Client: The target is a peptidase A2 domain-containing protein from candidate division Zixibacteria: MPKKLIIPYVSEQSNVFKKIKRPKLKLSIYSKYLKCWISIEDILADTGADISILPKSLGILMVGNYKNGKRYRITGLLPETATNMYLHKLSVRLADRKFKTTFAISNSNDIPPTLGRVGGLDNLDIQYKRGQKIVIHW

The starting nanobody, numbered sequentially along its chain, is: QVQLQESGGGLVQPGGSLRLSCIASGRTSILSDMGWFRQVPGKERTFVSGIELTFDTTYYVNSVKGRFTISRDRAKNTVYLQMNSLKPEDTAVYYCAALEDERILFYWGQGTQVTVSS

Co-folded model of the target and the binder:
């Protein structure tokens, strides 16, 4: 049966603005290290990100030695902001749907957990409703 | 070195609630995450819930999702686990845990007993 999920945006503090609403999802990831499914409450749904991202500490909790994944360097707007990432394919679950997707595990904790396009958001039919909510169909 | 001290365990009836607390002291600036594991005698210690300390991202083992809520007080270096709708299956020793991600090193409290029975 077709399924529909309505997820209100989450209000957060912003460096540039006092308060902003962001599209956040609950996503379960199977931890190979802890040997259980772990639900992460506030993963950013970011259509501007090509790939999904985990900060270093969550990456450790999912895989342990995260640096044994394939190294990938991501360059920010300025070259000096480049950081190493380590690619790991992980089993995930969004609501009732399980799939595998690749996460780039960051070598820092300054990046929030993010569900990006390739292998992530692009698997979903998503409507962004005027900065207030997302509606997901699958 | 980091020290963790739990409190708030006890005996409660099914459907009841408890709130666990964990105070961190020492070199707490090296910690990336704090959270909770639990252990039933004769079994391995298993993950329950955690909070990442940069953005306060919370995460839970699926079996407690919707019933348990982790939160923290930055000023007190304290993490809380609010446990609602408790079931006999939640009976365990609950351990506070903290992660130093630079060394991939876990720090542990001494544990607090939670017992859920009629």
């Amino acid at each position: 049966m077709p399924k529909k999920l309505i997820i209100p945006y989450v209000s957060e503090q912003s460096n540039v603005f006092k308060k902003i609403k962001r599209p956040k999802l609950k996503l379960s990831i199977y931890s190979k290290y802890l040997k259980c499914w772990i639900s992460i409450e506030d993963i950013l749904a970011d259509t501007g990100a090509d790939i999904s991202i985990l900060p270093k500490s969550l990456g450790i909790l999912m895989v342990g030695n995260y640096k044994n994944g394939k190294r990938y360097r991501i360059t920010g707007l300025l070259p000096e902001t480049a950081t190493n990432m380590y690619l790991h394919k992980l089993s995930v679950r969004l609501a009732d749907r399980k799939f595998k997707t690749t996460f780039a595990i960051s070598n820092s904790n300054d990046i929030p957990p993010t569900l990006g396009r390739v292998g992530g958001l692009d698997n979903l039919d998503i409507q962004y409703k005027r900065g207030q909510k997302i509606v997901i169909h699958w | 070195q980091v020290q963790l001290q739990e409190s708030g365990g006890g005996l409660v009836q099914p459907g009841g609630s408890l709130r666990l607390s964990c105070i961190a002291s020492g070199r707490t600036s090296i910690l990336s995450d704090m959270g909770w594991f639990r252990q039933v005698p004769g079994k391995e210690r298993t993950f329950v819930s955690g909070i990442e300390l940069t953005f306060d991202t919370t995460y839970y083992v699926n079996s407690v999702k919707g019933r348990f809520t982790i939160s923290r007080d930055r000023a007190k270096n304290t993490v809380y686990l609010q446990m609602n709708s408790l079931k006999p299956e939640d009976t365990a020793v609950y351990y506070c845990a903290a992660l130093e991600d630079e060394r991939i090193l876990f720090y542990w409290g001494q544990g607090t007993q939670v017992t859920v029975s009629s």

Where do they meet?

Consultant: Along the target's C36–I40 strand, its K56–L61 helix, and loops around Y33 and N109–P113. All structures and effects here are model predictions, so real binding may differ. Each mutant is compared with the parent sequence, the best design so far.

Client: What about F55->G with D101->S? Binder F55, in CDR2, rests on target D110, I111 and P112. D101, in CDR3, touches target K56 and S57 and hydrogen-bonds to N109.

Consultant: Predicted affinity decreases sharply. The pose shifts, G55 has no steady contact, and S101 only grazes target K56 and I60. Either loss could be responsible.

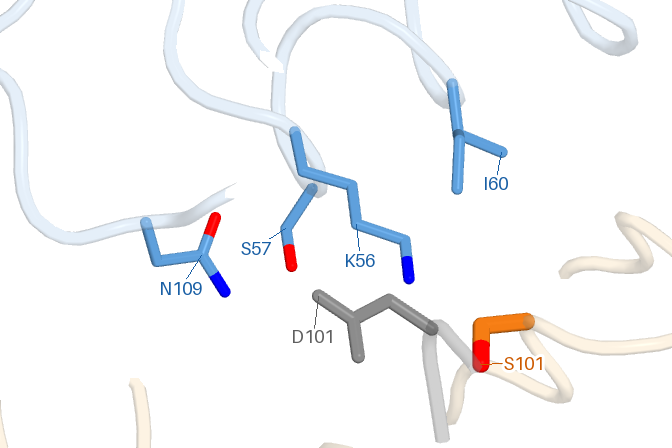
D101->S near target K56, S57, I60 and N109, with the old side chain gray, the new one orange and the target blue. Dashes in these pictures mark polar contacts in a single prediction; the description keeps to bonds found in a majority of the models.

Client: And L105->S, at a CDR3 position with no steady target contact?

Consultant: It ranks higher and becomes the parent sequence. S105 makes no steady contact either. Binder N62 gains a hydrogen bond to target S39 while F106 loosens from target L61, but the contacts don't clearly explain the gain.

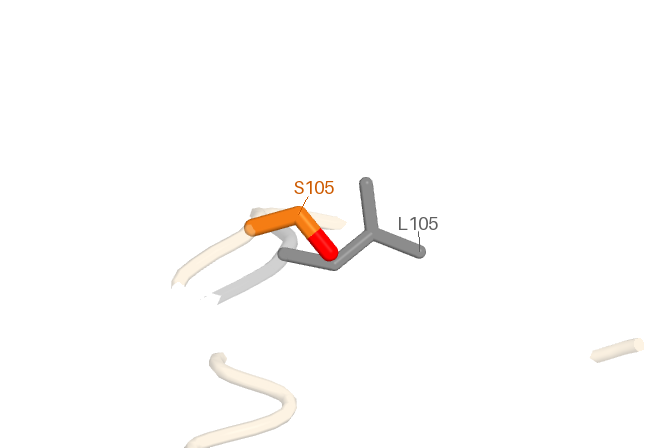
L105->S, with no target residue close enough to draw.

Client: How about F55->I with F106->S? F55 covers target D110–P112, and F106, in CDR3, brushes target Y33 and L61.

Consultant: The ranking holds level, so the parent stays. In a different pose, I55 lacks steady contact and S106 meets target L34, which says little about either change in the original pose.

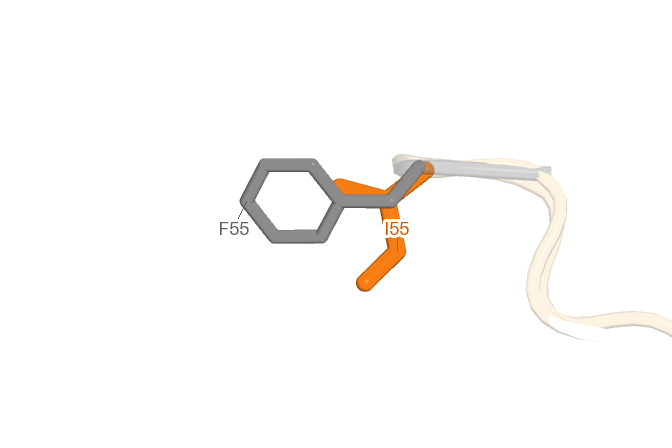
F55->I, with the old binder laid onto the new pose and no target residue close enough to draw.

Client: Y59->W? This CDR2 tyrosine sits against target I38, I40, L58 and L61.

Consultant: The predicted effect is strongly negative. W59 lies against target N109 instead, and binder F47 and F55 lose contacts too. Tryptophan is probably too bulky for that hydrophobic patch between strand and helix.

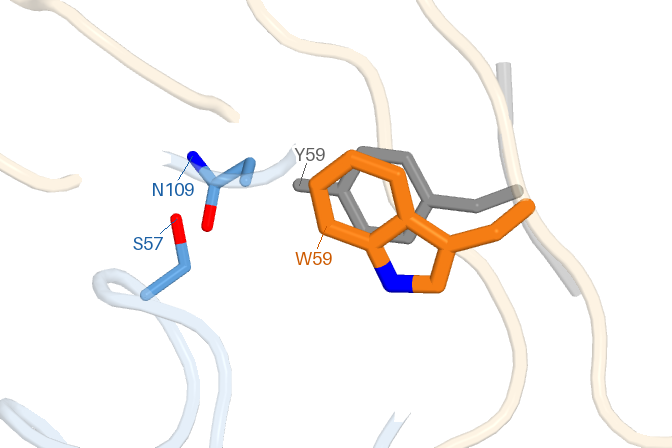
Y59->W near target S57 and N109, with the old binder laid onto the new pose.

Client: What of D33->N with L99->R? D33, in CDR1, hydrogen-bonds to target S57, and L99, in CDR3, touches target S57 and L61.

Consultant: Predicted affinity increases, and both changes are kept. N33 grazes the target helix, R99 lies against its I60, and binder E52 and T57 now reach target L58 and P113. Removing a charge beside hydrophobic residues may help, but neither change is isolated.

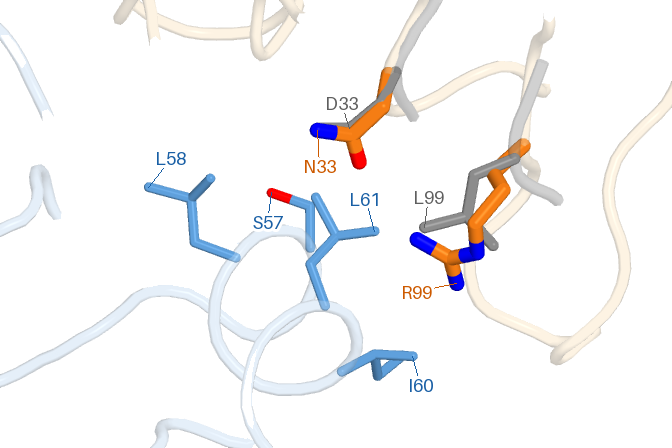
L99->R and D33->N beside target S57, L58, I60 and L61.

Client: T57->I with E102->D? T57, in CDR2, touches target P113, and E102, in CDR3, forms a salt bridge with target K56.

Consultant: This mutant ranks higher and is the new parent. I57 stays on P113, and D102 keeps the bridge while nestling against K56. Binder D101 now bridges to K56 too, and N33 hydrogen-bonds to the target's S57 backbone. A more hydrophobic partner for proline and better charge pairing could both contribute.

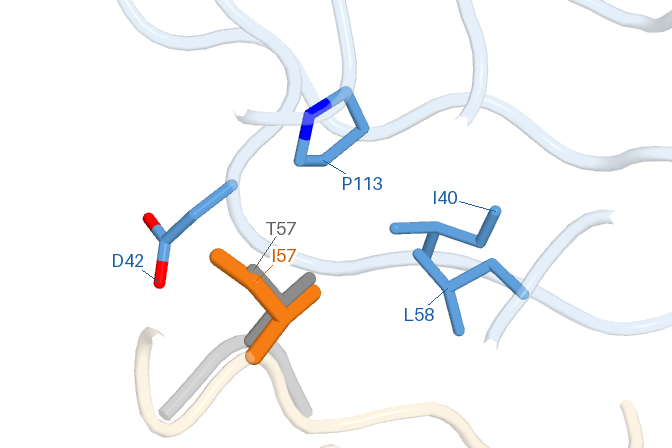
T57->I among target I40, D42, L58 and P113.

Client: What does F55->L do, given that ring's contacts with target D110–P112?

Consultant: Predicted affinity is essentially unchanged, and the parent stands. L55 retains only P112, while binder T54 picks up target N109. The ring seems dispensable here.

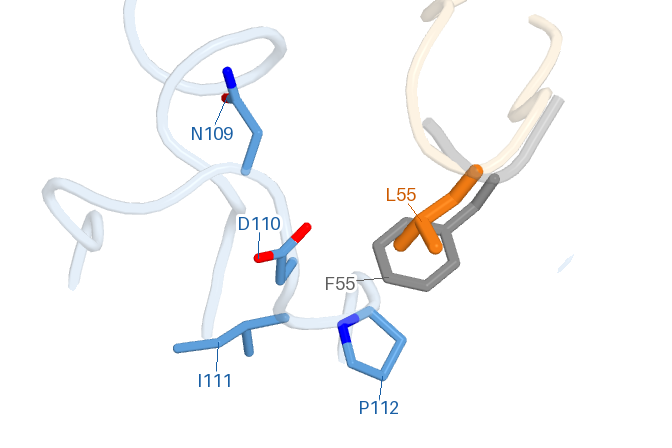
F55->L beside target N109, D110, I111 and P112.

Client: And F55->N with Y59->Q, on the target's D110–P112 loop and its hydrophobic patch, respectively?

Consultant: It ranks far lower. N55 hardly reaches target N109, and Q59 keeps target I38, L58 and L61 but loses I40. Polar amides likely suit these surfaces poorly, though their shares can't be separated.

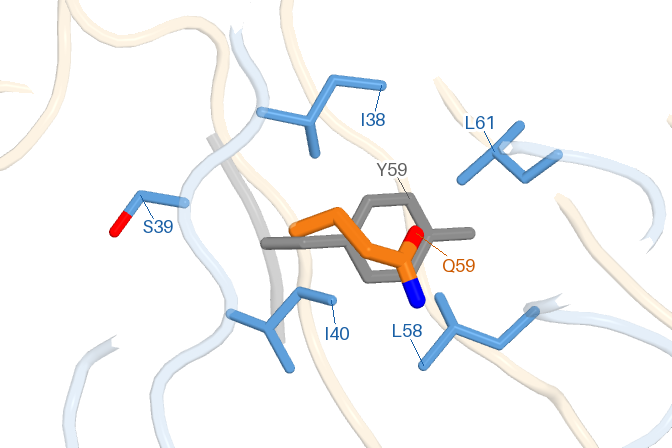
Y59->Q facing target I38, S39, I40, L58 and L61.

Client: Y59->M with R99->M? Y59 covers the same patch, while R99 touches target I60 and hydrogen-bonds to the S57 backbone.

Consultant: The predicted effect is neutral, so neither is adopted. M59 preserves the tyrosine's contacts, and M99 trades the hydrogen bond for contact with target L61. A flexible hydrophobic chain can apparently stand in at 59, at least in this pairing.

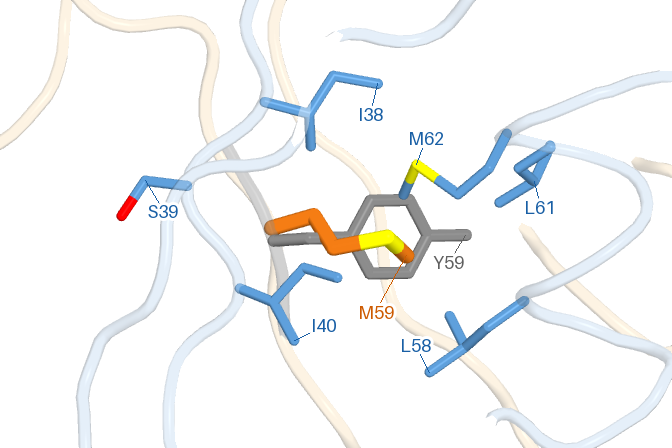
Y59->M facing target I38, S39, I40, L58, L61 and M62.

Client: What about F55->L with F106->I? F55 lies on target D110–P112, and F106 now rests on target L61.

Consultant: There is a large decrease in predicted affinity. L55 again keeps P112, but I106 has no steady contact, and binder N33 loses its hydrogen bond. Since F55->L alone is neutral, F106->I is the likely cause, perhaps because it cannot reach L61.

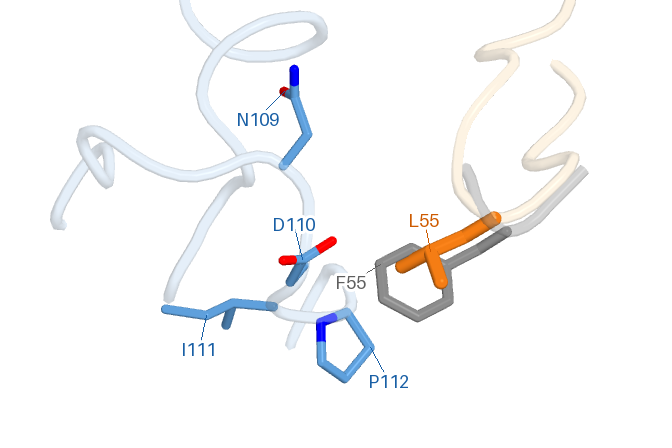
F55->L next to target N109, D110, I111 and P112.

Client: I57->L with Y59->W? I57 leans on target P113, and Y59 on the hydrophobic patch.

Consultant: This one ranks much lower. L57 only skims target P55 and P113, W59 misses target I40, and binder N33 and E52 lose contacts with the helix. That fits tryptophan being too large, leaving leucine's part uncertain.

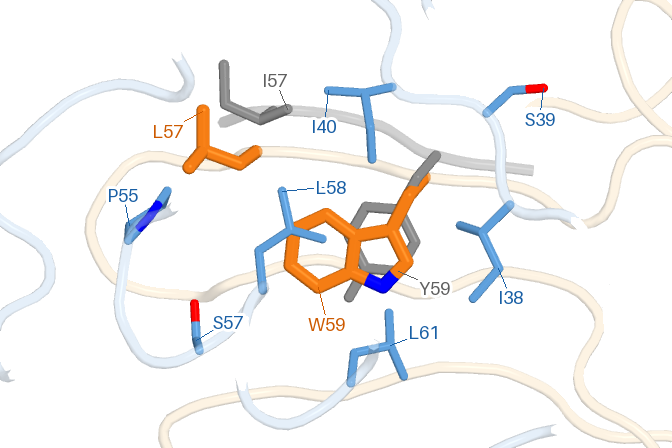
Y59->W and I57->L near target I38, S39, I40, P55, S57, L58 and L61.

Client: I104->R? This CDR3 residue touches target Y33, G64 and N65, and its backbone hydrogen-bonds to Y33.

Consultant: The ranking barely moves, and the parent remains. R104 keeps Y33 and G64, exchanging N65 for target I60. The backbone hydrogen bond survives, which may explain the tolerance.

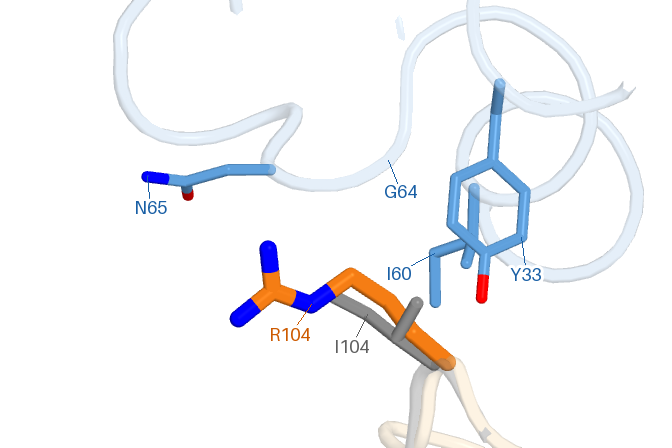
I104->R among target Y33, I60, G64 and N65.

Client: How about N33->F with Y59->I? N33 hydrogen-bonds to the target's S57 backbone, and Y59 spans target I38, I40, L58 and L61.

Consultant: The predicted effect is negative. F33 meets L61 but cannot make that bond, while I59 adds target S39 and loses L61. Either the missing bond or the shorter reach could matter.

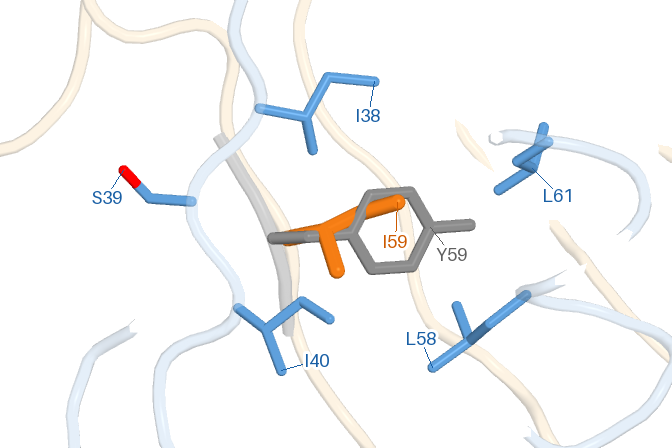
Y59->I facing target I38, S39, I40, L58 and L61.

Client: S32->T with F55->L? S32, in CDR1, grazes target S57, and F55 covers target D110–P112.

Consultant: It ranks alongside the parent, which is retained. T32 only brushes target S57 and N109, and L55 holds P112. Position 32 seems too peripheral for an added methyl to matter.

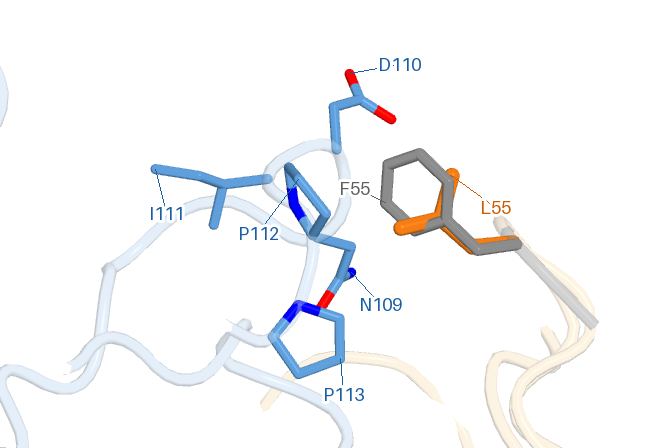
F55->L near target N109, D110, I111, P112 and P113.

Client: And I57->K with T58->K? I57 touches target P113, and T58, in CDR2, pairs backbone to backbone with target E41.

Consultant: Predicted affinity decreases. K58 preserves the pairing. K57 keeps P113 and hydrogen-bonds to the target's D42 backbone, but approaches target K24. Charge repulsion may contribute, as may the loss of binder N33's and F106's contacts with the helix.

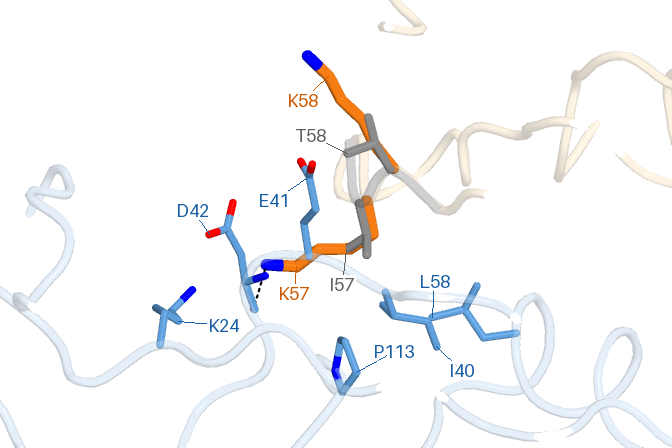
I57->K and T58->K near target K24, I40, E41, D42, L58 and P113.

Client: Which design is best overall?

Consultant: The one carrying D33->N, T57->I, L99->R, E102->D and L105->S. It ranks far higher than the start, with a confidently predicted interface: QVQLQESGGGLVQPGGSLRLSCIASGRTSILSNMGWFRQVPGKERTFVSGIELTFDITYYVNSVKGRFTISRDRAKNTVYLQMNSLKPEDTAVYYCAAREDDRISFYWGQGTQVTVSS

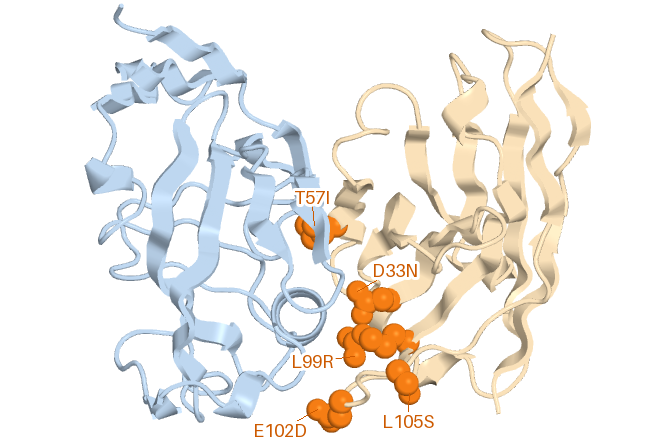
The final complex, with the target pale blue, the binder pale orange and the changed side chains as orange spheres.

Client: So what does this target want from a binder?

Consultant: The predictions favor backbone pairing of binder T58, Y60 and N62 with target E41, S39 and W37, alongside framework F37 and F47 against target L34. Binder position 59 needs a hydrophobic side chain spanning target I38, I40, L58 and L61: tyrosine, or possibly methionine.

They also favor F or L at binder 55 on target P112, I57 on P113, F106 on L61, and acidic residues at 101 and 102 around K56. Binder N33 and R99 suit the target's S57 backbone, and serine is preferred to leucine at 105.

Avoid tryptophan at 59 and, probably, isoleucine at 106. On weaker evidence from paired changes, also avoid polar amides at 55 and 59, and lysine at 57 near target K24.